# Replacements in a minibinder against BolA

The target was the cell division protein BolA from Cellvibrionales.

Target sequence: MSIDEIRALLELRFPATYIDVKYIGNQYLITVVDDKFVGKKPVQRQQLVYSALKQAIMCGTIHAVQIKTFSKNEWQQYTSNMG

Starting minibinder: SLEERLKKVNDLENEYAKKDFSGKKRLKLIQFFNAIRDMLEIVDEGGEDYEEYFPFFGFEDEEPLKEFKKVAKKYLVEEEIDLKELLKVFLKNQ

Predicted complex (target, then binder):
Amino acid sequence: MSIDEIRALLELRFPATYIDVKYIGNQYLITVVDDKFVGKKPVQRQQLVYSALKQAIMCGTIHAVQIKTFSKNEWQQYTSNMG
Amino acid sequence: SLEERLKKVNDLENEYAKKDFSGKKRLKLIQFFNAIRDMLEIVDEGGEDYEEYFPFFGFEDEEPLKEFKKVAKKYLVEEEIDLKELLKVFLKNQ
Repeated sequence: MSIDEIRALLELRFPATYIDVKYIGNQYLITVVDDKFVGKKPVQRQQLVYSALKQAIMCGTIHAVQIKTFSKNEWQQYTSNMG
Repeated sequence: SLEERLKKVNDLENEYAKKDFSGKKRLKLIQFFNAIRDMLEIVDEGGEDYEEYFPFFGFEDEEPLKEFKKVAKKYLVEEEIDLKELLKVFLKNQ
């Protein structure tokens, strides 16, 4: 499955957000920045991302993925701390 | 170190990504590895919130979940076992 196809699936669930999808080391690296995550525990945020990717995973087009989730505020703090 | 442990998680995930699994088991494996990465970071920071992940590992019965929790803590906190041993326990009870 292409990076652009994965981004499109994520955009259906998170339409007004920043999404980054990379393919490195035979894994997809997915970052989702959305204020829908505010007030949610990290494990709950992961479940939301899985719901967007479930069909692709069940069909066997995605075998390994790393997921990072942020609110917009958390993302700004995260990027400011990147040296 | 956390970085060395995360590299081992990613390496094992790559190994299992090459294996043939049903779609349901593939989803469980993906969820397992992402949960373990998050739990390792929480433990490295001295947090106890890693326990919030256990309900999402897909165990249907209380006894397999209790067993998995014990083995997971040996991996996560006590560092007495490696990740491959934990994964075997996970898959055996799925």

All structures and binding outcomes described here came from a model, and none was measured.

## Trial 1: K24D/R26A/D38M/E52I

This combination was predicted to be strongly deleterious, and no reliable complex emerged. In the starting binder, K24 and R26 of helix 2 lay against the target's M58 and I57/H63, respectively. Binder D38 hydrogen-bonded to target Q46, and E52 in helix 3 formed a salt bridge with target K41. Shortening two long side chains while removing two acidic groups may have cost too much at once.

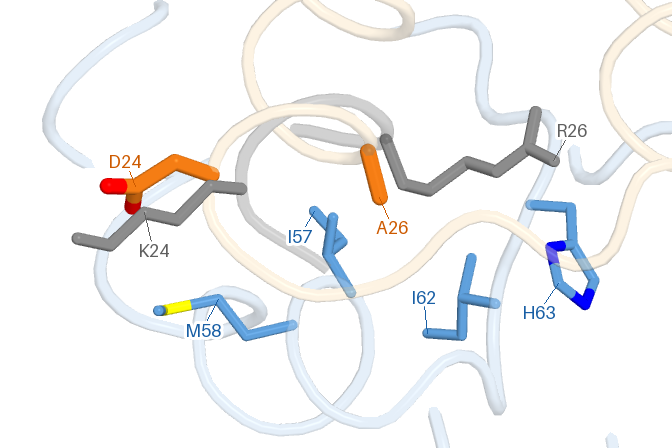
R26A and K24D near target I57, M58, I62 and H63, with old side chains gray, new ones orange and target residues blue. Dashes in these pictures mark polar contacts in a single prediction; the text follows the consensus of the predictions, so the two can differ.

## Trial 2: A17E/R26M/I30R

The binder became far less likely to bind, by the model, and could not be placed with confidence. Its I30, in helix 2, had nestled among target I57, I62, H63, A64 and V65, a largely nonpolar patch that probably suited arginine poorly. Binder A17 in helix 1 and R26 had both touched target H63, so those replacements could also have contributed.

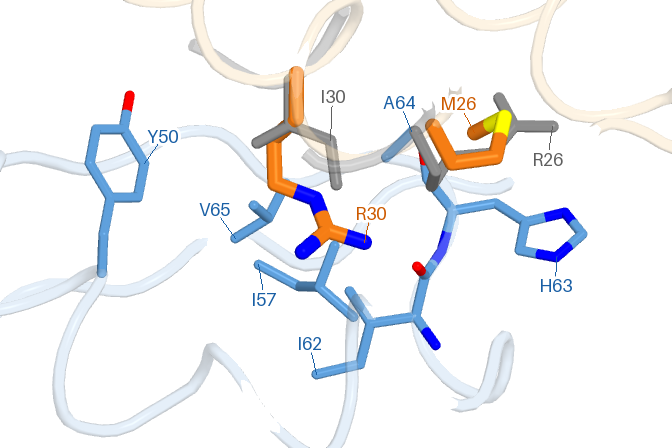
I30R and R26M, laid onto the earlier design's pose, near target Y50, I57 and I62 to V65.

## Trial 3: E13K/A35V/E52A/F56Y

The predicted effect was strongly negative, with no dependable pose. Binder E13 in helix 1 had rested against target A64, A35 had grazed target Q46, and the loop residue F56 had covered target V43 and Q47. The charge reversal at 13 and the removal of the acid that paired with target K41 were both possible causes.

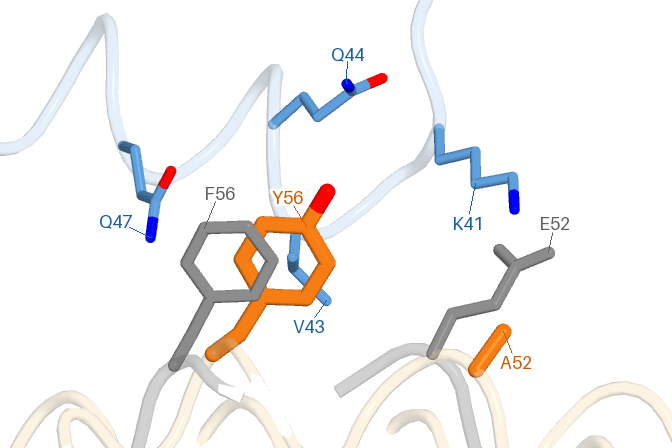
F56Y and E52A beside target K41, V43, Q44 and Q47.

## Trial 4: L29I/Q31M/F56Y

The modelled interaction got stronger, and this design became the running best. In binder helix 2, M31 gave up glutamine's hydrogen bond to target Q47 but stayed against target Y50, whose aromatic ring plausibly suited a flexible, nonpolar neighbor. Binder Y56 kept the contacts with target V43 and Q47, so tyrosine could be accommodated despite trial 3. Position 29 had no lasting target contact before or after. No replacement could be credited alone.

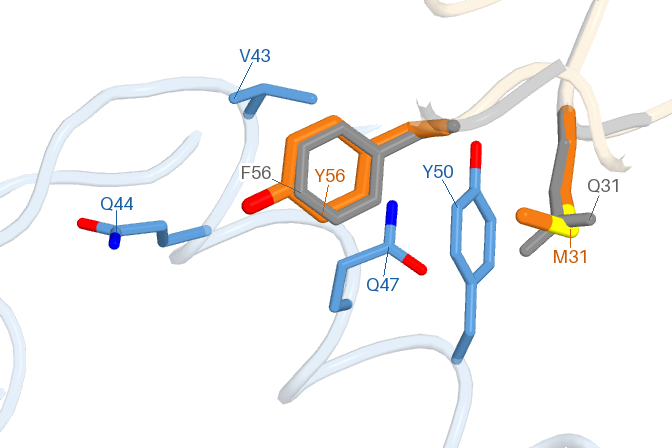
F56Y and Q31M beside target V43, Q44, Q47 and Y50.

## Trial 5: K18R/R26Q/A35E

These replacements were predicted to be deleterious. Binder Q26 stayed against target I57 and H63 and added a hydrogen bond to the H63 backbone, while R18 and E35 only skimmed the target. Elsewhere, binder I30 lost target A64, and N34 lost a hydrogen bond to target Y50. Those indirect losses may have outweighed the new bond.

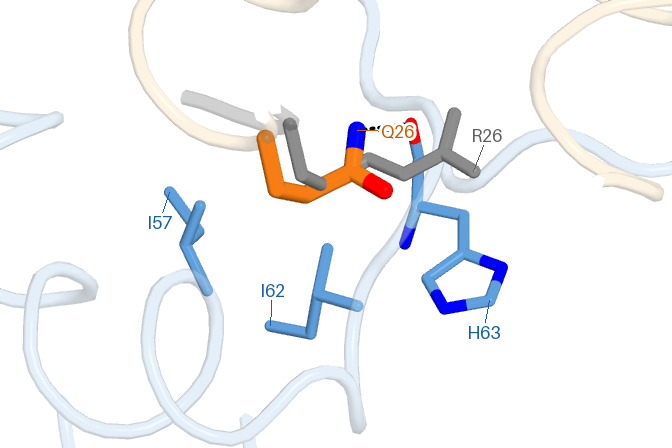
R26Q beside target I57, I62 and H63.

## Trial 6: R26E/N34L

Predicted binding fell sharply, and the model found no convincing complex. Binder N34, in helix 2, had hydrogen-bonded to target Q46, Y50 and the backbone of V65 and I67. An asparagine amide can both donate and accept hydrogen bonds, whereas leucine's similarly sized side chain can do neither. That was a likely cost, although the charge at binder position 26 was also reversed.

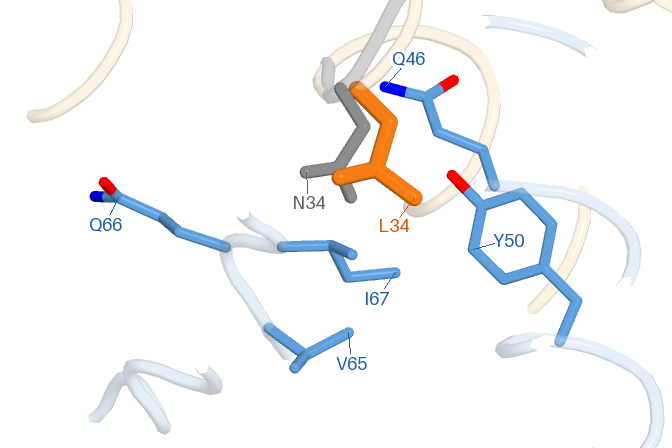
N34L, laid onto the earlier design's pose, near target Q46, Y50 and V65 to I67.

## Trial 7: K24Q/R26H/M31L/E52A

The modelled interaction got much weaker. Binder Q24 and L31 preserved the contacts with target M58 and Y50, and H26 even hydrogen-bonded to the backbone of target I57, I62 and H63. However, binder A52 could not pair with target K41, and I30 lost target H63. The salt bridge may have mattered, but the contacts did not fully explain so large a drop.

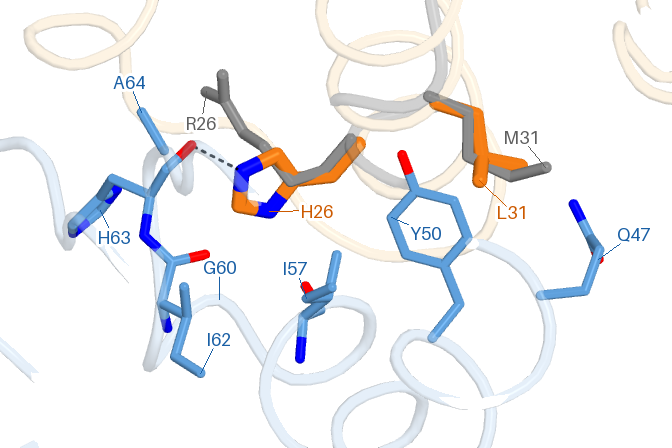
R26H and M31L near target Q47, Y50, I57, G60, I62, H63 and A64.

## Trial 8: A35L/Y53F

This pair was predicted to be highly deleterious. Binder L35 reached target V43, and F53 in helix 3 added target P42 to tyrosine's contact with V43. Meanwhile, binder Y56 lost target Q47. The bulkier leucine may have crowded the aromatic residues around target V43, though the new contacts alone gave little sign of trouble.

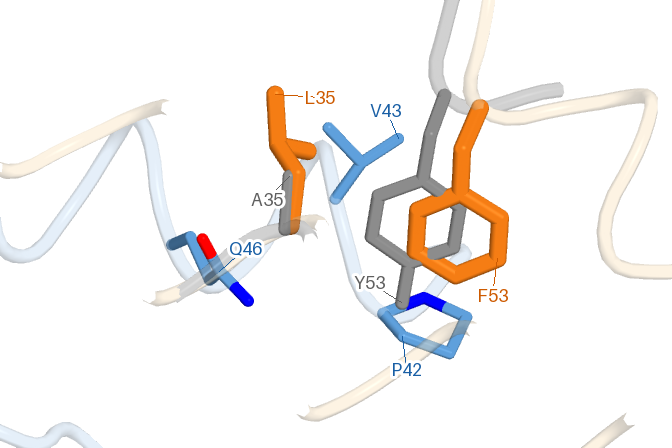
Y53F and A35L beside target P42, V43 and Q46.

## Trial 9: E13M/L27E/N34F/E52N

By the model, this variant was much less likely to bind, and its placement was unreliable. Phenylalanine removed the amide through which binder N34 had bonded to the target backbone. L27E put a charge where helix 2 had leaned on target K54 and I57. Either could have been costly, as could disturbing the contacts of binder E13 and E52 with target A64 and K41.

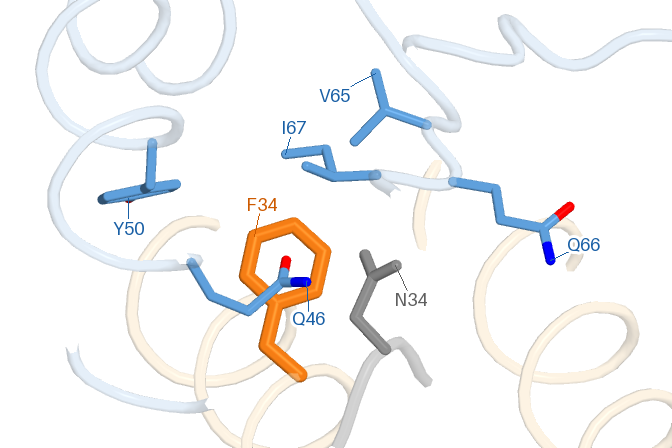
N34F near target Q46, Y50, V65, Q66 and I67.

## Trial 10: E13Q/D38E/E52L/Y53F

The predicted effect was positive, making this the running best. Binder Q13 moved from target A64 to Q27 and hydrogen-bonded to the V65 backbone, plausibly using the donor group that glutamate lacked. Binder E38 traded the hydrogen bond to target Q46 for contact with P42, and F53 spread across target P42, V43 and Q46.

Binder L52 lay along target K41, while D49 took over the salt bridge, which may explain why E52 was dispensable here. Binder R26 gained hydrogen bonds to the backbone of target I57 and M58, although R37 lost its bond to target V65. The presence of Y53F here cast suspicion on A35L in trial 8, without isolating it.

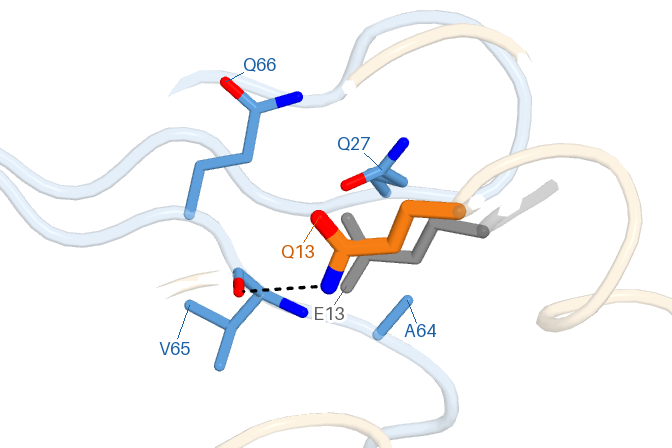
E13Q beside target Q27, A64, V65 and Q66.

## Trial 11: E38S/P64D

The pair was predicted to be beneficial and was carried forward as the running best. Binder S38 left target P42 and restored the hydrogen bond to target Q46 that aspartate had originally made, suggesting that a short polar side chain fitted this spot. Binder position 64, in helix 4, had no persistent target contact. Removing its proline might have helped the helix, so serine could not take sole credit.

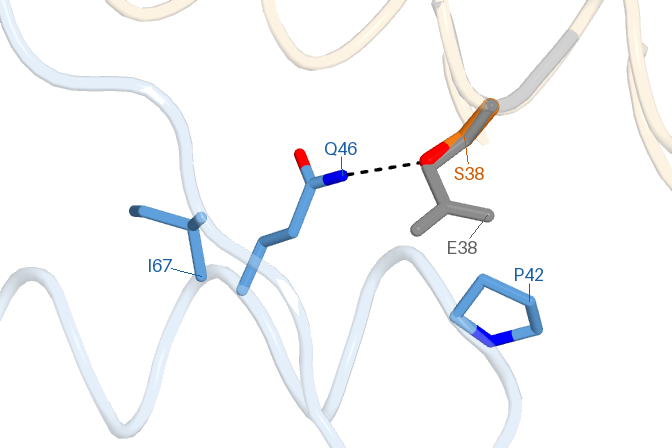
E38S beside target P42, Q46 and I67.

## Trial 12: G23Y/R26M/F53N

The modelled interaction weakened greatly. Binder Y23 in helix 2 gained contact with target K54, I57 and M58, which glycine had at most brushed. But M26 lost arginine's hydrogen bonds to the target backbone and only grazed H63, while N53 gave up the ring's coverage of target P42, V43 and Q46. The new aromatic contact apparently could not repay losses at two established sites.

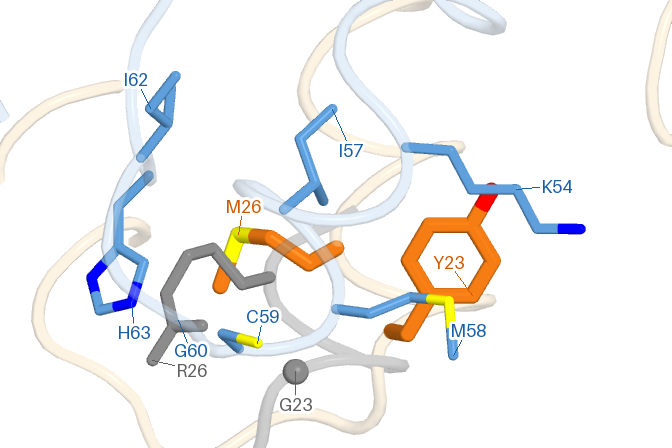
R26M and G23Y near target K54, I57 to G60, I62 and H63.

## Trial 13: N10S/F53H

This design was less likely to bind, by the model. Binder S10 in helix 1 preserved the hydrogen bonds to target Q27 and Q66. Binder H53 kept target V43 but lost P42 and Q46, suggesting that a smaller, more polar ring suited that surface less well. Binder I30 and D49 also lost close contact with target A64 and K41, despite gains elsewhere.

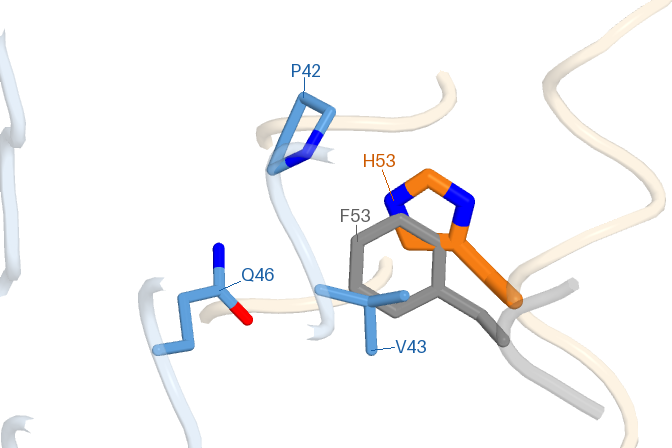
F53H beside target P42, V43 and Q46.

## Trial 14: A17N/G23L/K24P/L27T

The predicted effect was negative, and the binder shifted on the target. Binder N17 lost alanine's contacts with target N26 and H63, and neither L23 nor P24 engaged the target consistently. Binder T27 retained target M58 but not K54 or I57, while N10 lost its hydrogen bonds. A shorter side chain at 27 and a proline in helix 2 may both have unsettled the fit.

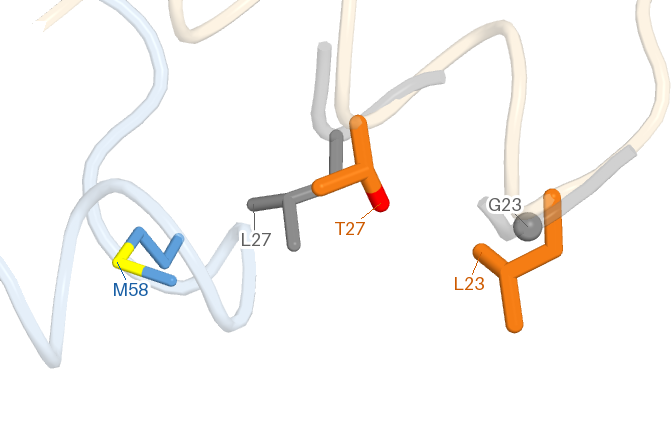
L27T and G23L near target M58, with the old binder laid onto the new pose.

## Trial 15: N14D/A17L/N34D/Y56F

These replacements were predicted to be severely deleterious, leaving no trustworthy pose. Binder N14 and N34 had both hydrogen-bonded to the target backbone, N14 at target N26. Aspartate matches asparagine's shape but cannot normally donate to a backbone carbonyl, a plausible problem at both sites. Binder A17L also added bulk beside target N26 and H63, and Y56F removed a hydroxyl.

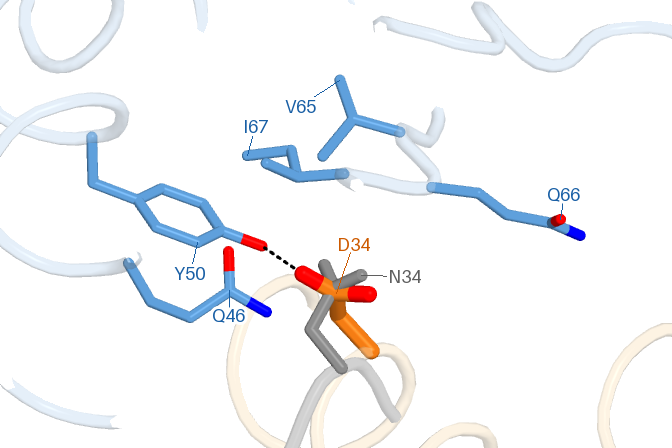
N34D near target Q46, Y50, V65, Q66 and I67.

## Trial 16: Q13E/N14D/L27A/A35N

The modelled interaction got weaker. Binder E13 and D14 lost the hydrogen bonds to the backbone of target V65 and N26, consistent with a need for amide donors. Binder A27 made only glancing contacts, and R26 exchanged its bonds to target I57 and M58 for one to H63. A new hydrogen bond from binder N35 to target Q46 apparently did not compensate.

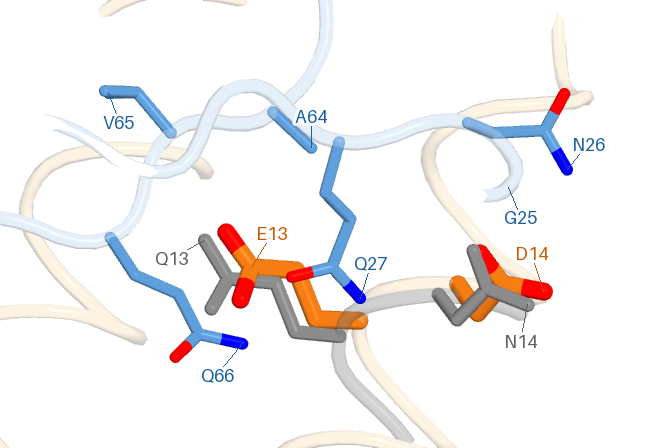
Q13E and N14D near target G25 to Q27 and A64 to Q66.

## Trial 17: I30V/S38G/L52R

The predicted effect was strongly negative. The shorter binder V30 kept target I57 but swapped A64 for Y50, and G38 had no side chain to bond with target Q46. Binder R52 left target K41 for P42, perhaps repelled by the like charge. Binder R26 also lost its hold on target I57 and H63, so several causes were possible.

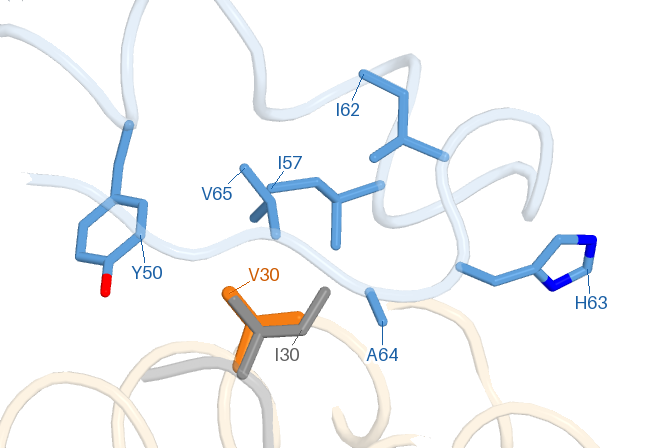
I30V near target Y50, I57 and I62 to V65.

## The final design

The overall best came from trial 11 and carried E13Q/L29I/Q31M/D38S/E52L/Y53F/F56Y/P64D relative to the start. It was predicted to be far more likely to bind than the starting design, with a confidently modelled interface.

Final sequence: SLEERLKKVNDLQNEYAKKDFSGKKRLKIIMFFNAIRSMLEIVDEGGEDYELFFPYFGFEDEEDLKEFKKVAKKYLVEEEIDLKELLKVFLKNQ

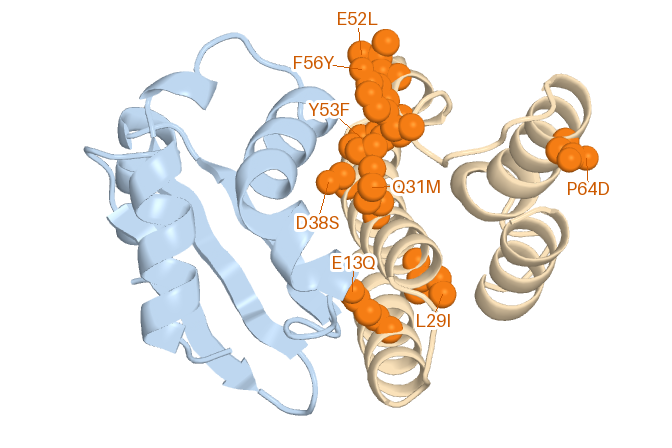
The whole final complex, with the target pale blue, the binder pale orange and side chains that differ from the start as orange spheres.

## What the predictions favor for this target

Because replacements always came in groups, the preferences at single positions remained inferences. The predictions favored amides facing exposed target backbone: binder N34 at target V65 and I67, Q13 at V65, and N14 at N26. Binder N10 bonded to target Q27 and Q66, with a small A17 nearby against target H63.

Around target I57 and Y50, the model preferred substantial nonpolar side chains in binder L27, I30 and M31, alongside R26 reaching the target's I57 and M58 backbone. Around target P42, V43 and Q47, it favored the aromatic binder residues F53 and Y56, with a short polar S38 for target Q46. Target K41 was best served by a nearby acid, binder D49, with L52 alongside.

Every design that replaced binder R26 or N34 fared worse in the predictions. They also argued against acids at binder positions 13 and 14, smaller or charged residues at 27 and 30, added bulk at 17 and 35, a positive charge at 52, and asparagine or histidine at 53. A new contact was rarely enough when established ones were lost elsewhere.